# Shaping a nanobody against a Citrus prolamin-like domain

The starting design is a nanobody whose three binding loops, CDR1 to CDR3, rest on a largely helical surface of a prolamin-like domain-containing protein from Citrus. Every structure here, and every verdict on whether a mutation helps, harms or preserves binding, is computed rather than measured.

Target sequence: MLNPMNSHFRRRQLTSIFYKKCTKKMTSDCSENIFVYMFDDVEVNRTCCLELVQMGEACHFALVENVFSSPVYKANANSGLLRSRNLWNQCAILADEYD

Starting nanobody: QVQLVESGGGPVEAGGSLRLSCAASGRTSSILDLAWFRQAPGKEREFLSVLSWKGGTTSIADSVKGRFTMSRDPAKITVYLQMNGLKPEDTAVYYCAAATFPQGLFPDDPEGYDDWGQGTQVTVSS

Predicted complex (target, then binder):
Amino acid sequence: MLNPMNSHFRRRQLTSIFYKKCTKKMTSDCSENIFVYMFDDVEVNRTCCLELVQMGEACHFALVENVFSSPVYKANANSGLLRSRNLWNQCAILADEYD
Amino acid sequence: QVQLVESGGGPVEAGGSLRLSCAASGRTSSILDLAWFRQAPGKEREFLSVLSWKGGTTSIADSVKGRFTMSRDPAKITVYLQMNGLKPEDTAVYYCAAATFPQGLFPDDPEGYDDWGQGTQVTVSS
Repeated sequence: MLNPMNSHFRRRQLTSIFYKKCTKKMTSDCSENIFVYMFDDVEVNRTCCLELVQMGEACHFALVENVFSSPVYKANANSGLLRSRNLWNQCAILADEYD
Repeated sequence: QVQLVESGGGPVEAGGSLRLSCAASGRTSSILDLAWFRQAPGKEREFLSVLSWKGGTTSIADSVKGRFTMSRDPAKITVYLQMNGLKPEDTAVYYCAAATFPQGLFPDDPEGYDDWGQGTQVTVSS
């Protein structure tokens, strides 16, 4: 069992550094487009799908899980996580078709 | 770009109250999170509160929970910080910040915010 003070503080700092690096892999226009998709019936355009895939699956799901675990967004987690998974699958197929 | 303008600061006696405002203008349609920070002389910038604009939900830092409340004007892009029970330790420049990416579990990292206001000074006398 991890030391609570050491493991919690260090894990939060490392997780924060990783997630902030992930946010810098995407333009603000595309991060907005993708995030709004998780709430509404908007399309994610082709450019933003390609940015998402280039950012990578690990970053995508880490960012999504972080956002929907937060107090300000967790009420939407069930729908948001499902839509984020569907989006990744759609964009990954699109990226393969044009490689 | 988003321009943020804080107001409502000033001198106040210990135990008093102030309400800060932050008005956003410019390209405001893409704002997802708005936050309040403060910076006391010789100290690092301290997170106080974040509001998710989409849902209107707020989160308050533990250090000021029970004394400070964040809110918004639903008719425009304006957020408020209501500060009650002020102490000399609350003396600082208070900043508003905006992000076009949701902050998640890390609203306290200033690098997550794209635009910042100029700040408003709060001075609490003992």

Numbering is sequential along each chain, without an antibody scheme. CDR1 and CDR2 cover the target's Phe35, Phe39, Val72 and Tyr73, and the nanobody's Lys54 pairs with the neighbouring target Asp40. CDR3 spreads across the helices bearing target Arg12, Tyr19, Ser31 and Asn66. Each step mutates the current lead, the best design so far, which at first is this one.

## CDR2 and the middle of CDR3

Step 1 changes Ser52 to Lys and Thr57 to Leu in CDR2, and Gly104 to Ile in CDR3, for a large predicted loss. In the current lead, Ser52 hydrogen-bonds to target Tyr73, both CDR2 residues lean on Val72, and Gly104 skims target Asn66, Val67 and Ser70. The variant cannot be placed reliably. Crowding is plausible, since every replacement is larger, but no single mutation can be blamed.

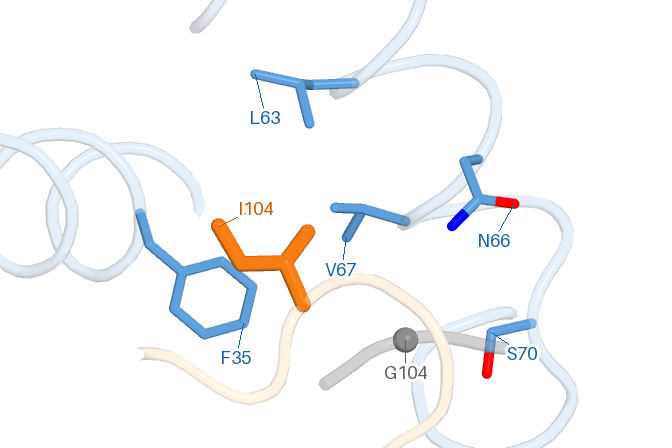
Gly104 to Ile, with the old residue gray, the new one orange and target Phe35, Leu63, Asn66, Val67 and Ser70 blue. Only one of the repeated predictions is pictured each time, with dashes for its possible hydrogen bonds; the text counts only contacts that most of the models share.

Step 2 changes only Gly104 to Ala, and the variant is predicted to bind more weakly. One added methyl group leaves the binding arrangement uncertain. The loop may pass too close to the target to fit a side chain here, or may need a bend that glycine adopts more easily.

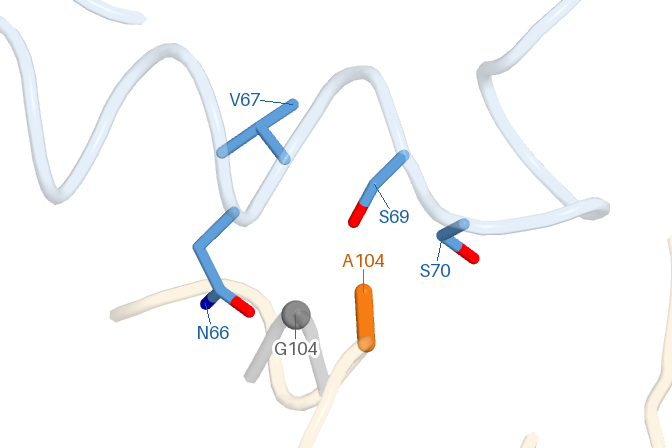
Gly104 to Ala beside target Asn66, Val67, Ser69 and Ser70.

## CDR1 and the far end of CDR3

Step 3, Leu32 to Tyr in CDR1, brings a large predicted loss. Leucine rests against target Phe35, whereas the tyrosine variant has no dependable pose. An aromatic neighbour does not guarantee room for another ring, and tyrosine is probably too bulky here.

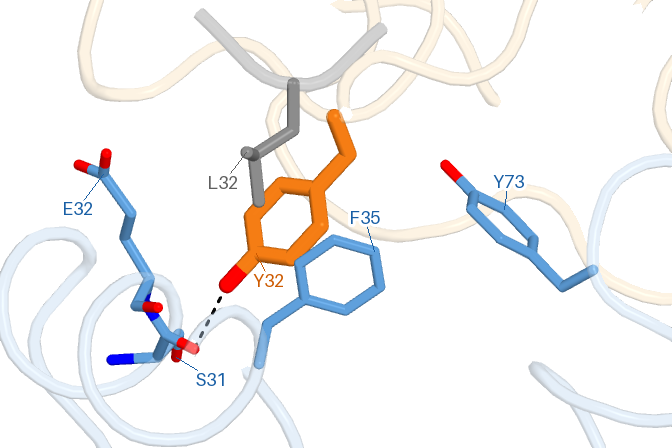
Leu32 to Tyr with target Ser31, Glu32, Phe35 and Tyr73.

In step 4, Glu111 to Gln in CDR3 leaves predicted binding about the same. The glutamate only brushes target Lys24 and the glutamine finds no lasting partner, suggesting that this charge matters little. Elsewhere, the nanobody's Phe101 trades target Leu63 for Met26. The mutation is not kept.

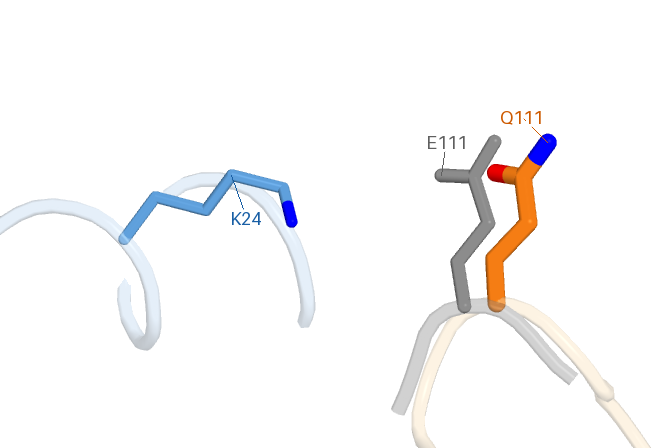
Glu111 to Gln near target Lys24.

Step 5 combines Thr58 to Asn in CDR2 with Phe106 to Tyr and Gly112 to Tyr in CDR3, and is predicted to bind far more weakly. Thr58 and Gly112 have little or no contact to lose, but Phe106 nestles among target Arg12, Thr15, Ser16, Tyr19 and Asn66. Burying a hydroxyl there could be costly, although with three mutations and no trustworthy pose this remains a guess.

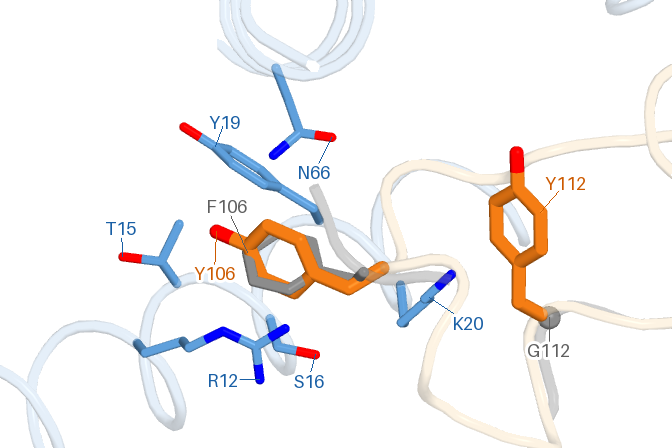
Phe106 to Tyr and Gly112 to Tyr, laid onto the earlier pose, with target Arg12, Thr15, Ser16, Tyr19, Lys20 and Asn66.

## Around target Asn66 and Phe35

Step 6, Gln103 to Phe in CDR3, gives a predicted loss. The glutamine merely grazes target Asn66, and the variant's placement is uncertain, so the contacts do not explain the result.

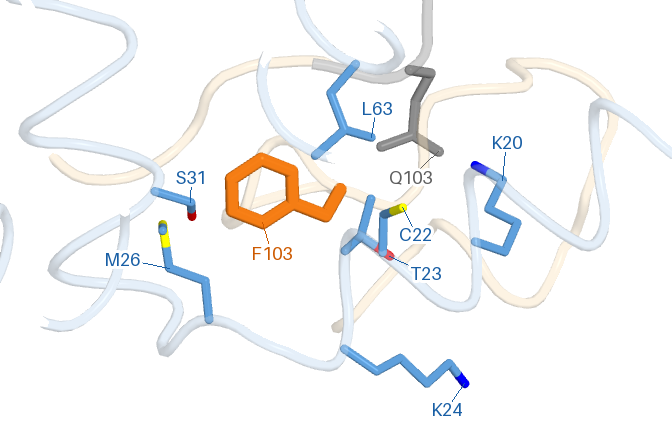
Gln103 to Phe, laid onto the earlier pose, with target Lys20, Cys22, Thr23, Lys24, Met26, Ser31 and Leu63.

Step 7 changes the adjacent Pro102 to Arg, and predicted binding falls steeply. Proline sits against target Phe35, Val67 and Tyr73, and no convincing pose emerges with arginine. A charged group is probably a poor match for this largely nonpolar patch.

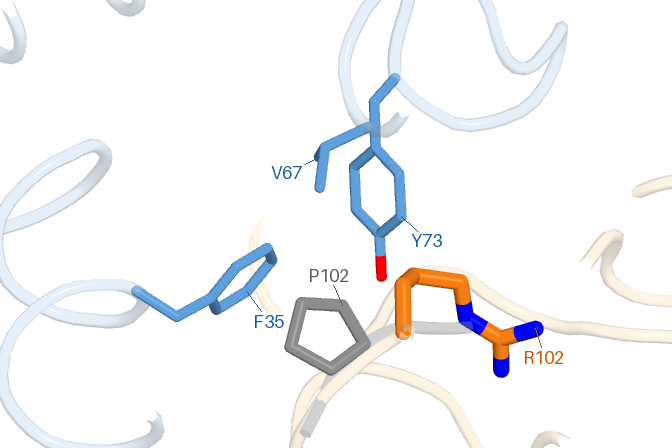
Pro102 to Arg with target Phe35, Val67 and Tyr73.

Step 8, Leu32 to Pro in CDR1, makes essentially no predicted difference. Proline preserves the contact with target Phe35 and adds a backbone hydrogen bond to Tyr73. The nanobody's Arg27 gains a salt bridge to target Glu32, while its Asp109 leaves Lys20. Position 32 apparently tolerates a compact nonpolar ring, but the starting design remains the current lead.

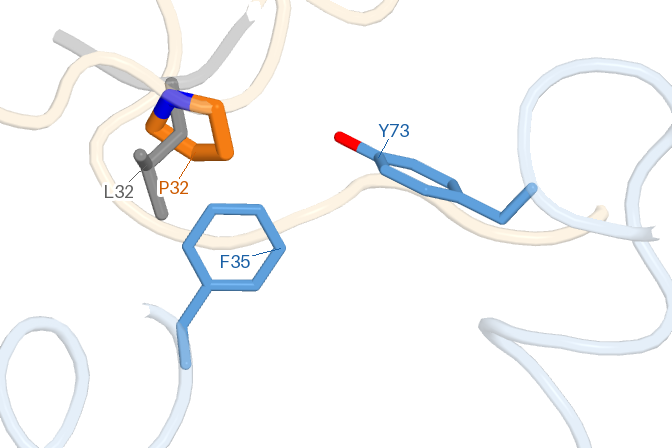
Leu32 to Pro beside target Phe35 and Tyr73.

## The target's Arg12 helix

Step 9 changes Asp109 to Phe in CDR3, for a large predicted gain. Aspartate lies against target Lys20, whereas phenylalanine reaches Phe9, Arg12, Gln13 and Ser16, plausibly burying more surface. Lys20 now pairs with the nanobody's Asp114, and Gln103 gains a backbone hydrogen bond with target Asn66. Although Asp33 and Pro102 lose contacts with target Tyr73, this variant becomes the current lead.

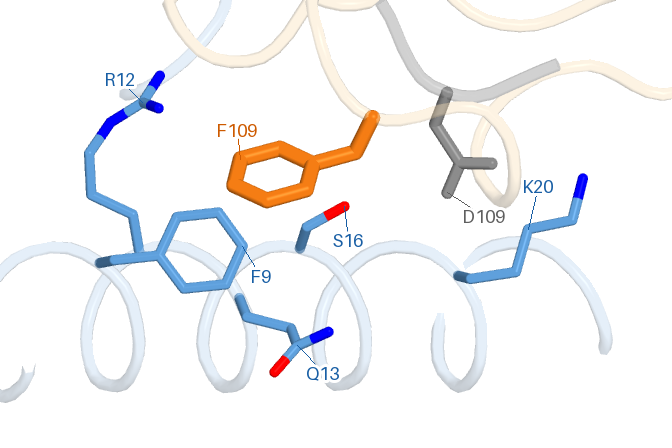
Asp109 to Phe with target Phe9, Arg12, Gln13, Ser16 and Lys20.

## Along the target's Phe35 helix

Step 10 combines Ser30 to Asn and Leu32 to Ile in CDR1 with Gln103 to Gly in CDR3, and the predicted loss is large. Position 30 remains marginal and isoleucine still meets target Phe35, but position 103 loses its bond with Asn66. The nanobody shifts, and its Leu105 gives up a backbone hydrogen bond with target Arg12. The mutations' effects cannot be separated, and none is kept.

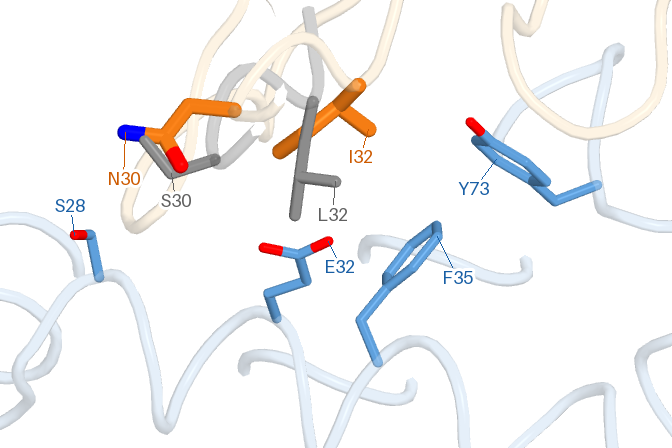
Leu32 to Ile and Ser30 to Asn with target Ser28, Glu32, Phe35 and Tyr73.

Step 11 combines Lys54 to Arg and Gly55 to Leu in CDR2 with Gln103 to Gly, and is predicted to bind more tightly. Arginine retains lysine's contacts with target Phe35, Phe39 and Asp40 and adds Val36. Leucine covers target Phe39 and Tyr73, where glycine offered almost nothing. This extra nonpolar contact may outweigh the bond again lost at position 103, although the nanobody also repositions and no mutation is isolated. All three enter the current lead.

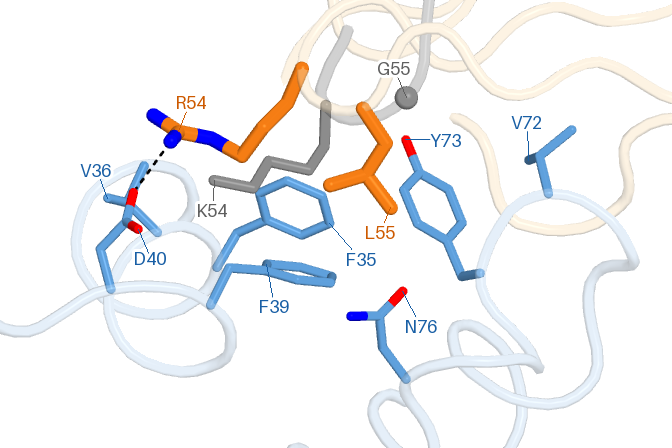
Lys54 to Arg and Gly55 to Leu with target Phe35, Val36, Phe39, Asp40, Val72, Tyr73 and Asn76.

Step 12 changes Pro102 to Phe, Leu105 to Gly and Phe109 back to Asp, all in CDR3, and yields a large predicted gain. Pro102, which by now lies on target Thr23 and Ser28, gives way to a ring surrounded by Ser31, Ile34, Phe35, Met38, Leu63 and Val67. Position 105 exchanges contact with target Tyr19 for a backbone hydrogen bond with Asn66, while position 109 loosens its hold on Arg12. In CDR1, Arg27 and Ser29 engage target Glu32.

Filling a hydrophobic pocket between helices is an attractive explanation, and would suggest that arginine's difficulty at 102 is charge more than size. Still, the gain belongs to the three mutations together, and all are carried forward.

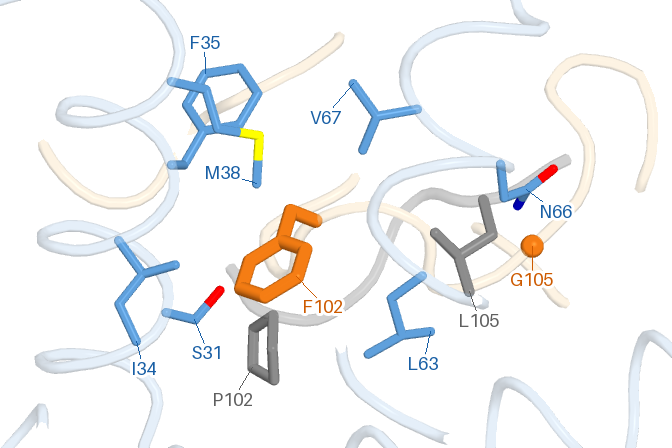
Pro102 to Phe and Leu105 to Gly, with the old binder laid onto the new pose, beside target Ser31, Ile34, Phe35, Met38, Leu63, Asn66 and Val67.

## The target's Tyr73 loop

Step 13, Asp33 to Pro in CDR1, is predicted to bind much more weakly. Proline still touches target Tyr73 but cannot reproduce aspartate's hydrogen bond, and the backbone bond from the nanobody's Leu32 to that tyrosine also disappears. Because step 9 gains despite losing the Asp33 bond, proline's constraint on the loop may share the blame.

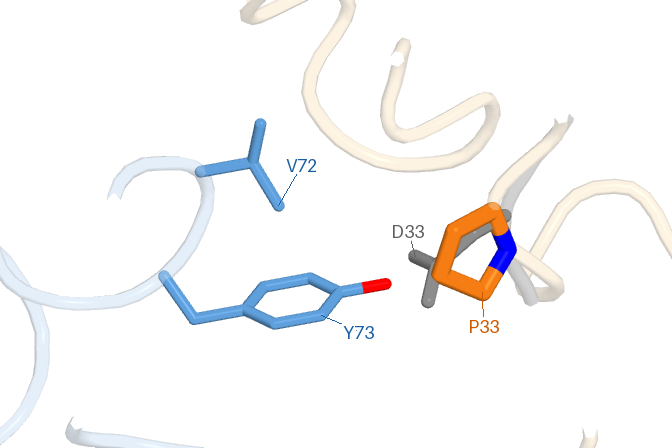
Asp33 to Pro beside target Val72 and Tyr73.

Step 14 changes Ser52 to Met and Arg54 to Ile in CDR2, and Gly105 to Tyr in CDR3, with a heavy predicted loss. The variant has no reliable placement. Its new side chains cannot supply the hydrogen bond to target Tyr73 or the salt bridge to Asp40, and tyrosine adds bulk where the backbone meets Asn66. Any of these could contribute.

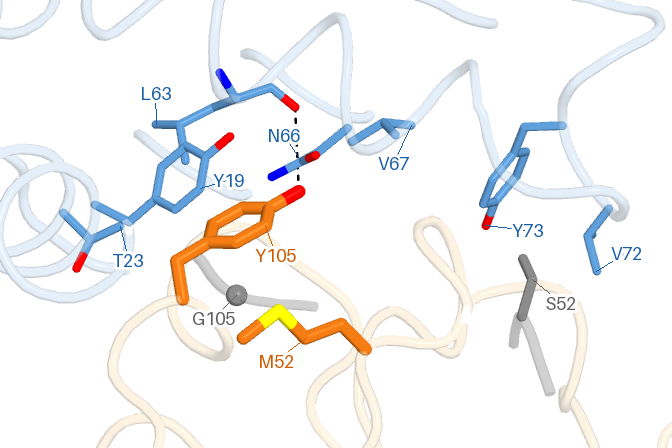
Gly105 to Tyr and Ser52 to Met with target Tyr19, Thr23, Leu63, Asn66, Val67, Val72 and Tyr73.

## The flanks at target Tyr19 and Phe39

In step 15, Phe106 to Asn in CDR3 causes a large predicted loss. The ring lies across target Arg12, Thr15 and Tyr19, whereas the smaller, polar asparagine scarcely reaches Asn66. Gly105 also loses its bond with that target residue, and Glu111 replaces Asp114 as the partner of target Lys20. The ring probably both covers the helix and steadies its own loop.

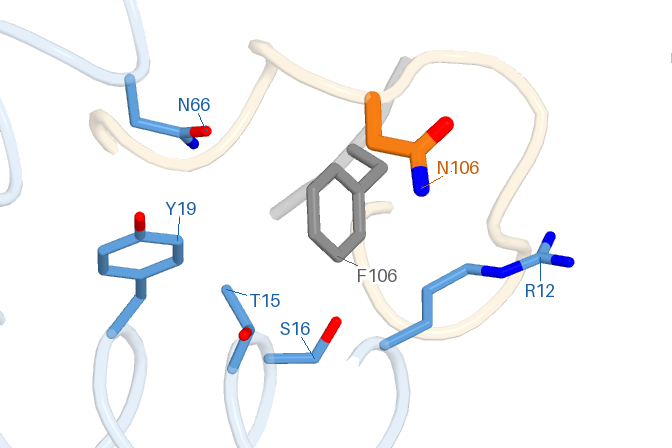
Phe106 to Asn with target Arg12, Thr15, Ser16, Tyr19 and Asn66.

Step 16 combines Leu55 to Ile in CDR2 with Thr100 to Arg and Gly103 to Leu in CDR3, and predicted binding drops sharply. Isoleucine keeps the contacts with target Phe39 and Tyr73, but neither new CDR3 residue finds a steady partner. The nanobody moves, position 103 loses the backbone bond with target Asn66 that the current lead has regained, and Arg27 parts from target Ser28, Asp29 and Glu32. The CDR3 mutations seem the likelier cause, though neither is tested alone.

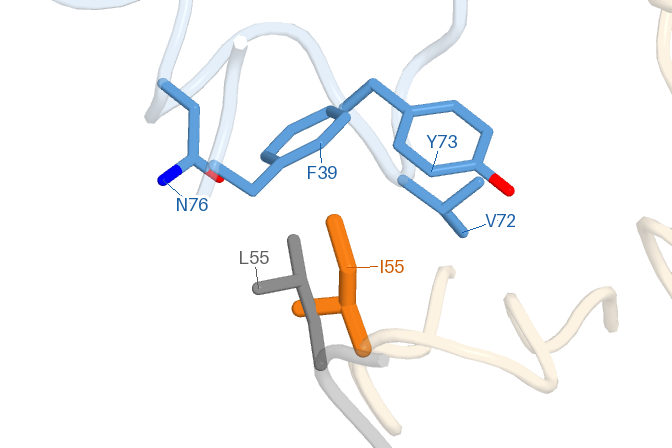
Leu55 to Ile with target Phe39, Val72, Tyr73 and Asn76.

## The whole interface

The best design is that of step 12, predicted to bind far more tightly than the start. It carries Lys54 to Arg, Gly55 to Leu, Pro102 to Phe, Gln103 to Gly and Leu105 to Gly.

Final nanobody: QVQLVESGGGPVEAGGSLRLSCAASGRTSSILDLAWFRQAPGKEREFLSVLSWRLGTTSIADSVKGRFTMSRDPAKITVYLQMNGLKPEDTAVYYCAAATFFGGGFPDDPEGYDDWGQGTQVTVSS

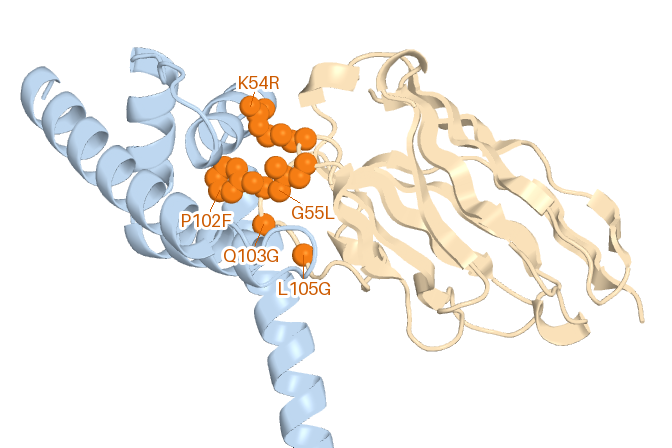
The final complex, with the target pale blue, the nanobody pale orange and side chains that differ from the start as orange spheres.

The predictions favor a binder with hydrophobic side chains at three sites: Phe102 in the pocket around target Ile34, Met38 and Leu63, Phe106 against Thr15 and Tyr19, and Leu32 and Leu55 on the aromatic patch of Phe35, Phe39 and Tyr73. Between the two phenylalanines, the favored design has glycines at 103 to 105, with the backbone bonding to target Asn66.

Around these sites, the models favor matched polar partners. The nanobody's Asp33 and Ser52 hydrogen-bond to target Tyr73, its Arg27 and Arg54 meet the acidic Asp29, Glu32 and Asp40, and its Asp108 and Asp114 meet the basic Arg12 and Lys20. Phenylalanine at 109 helps in an earlier pose, although the best design does without it.

Single mutations argue against tyrosine at 32, proline at 33, arginine at 102, phenylalanine at 103, asparagine at 106 and even alanine at 104. Larger residues at 52 also look unfavorable, though they appear only alongside other mutations.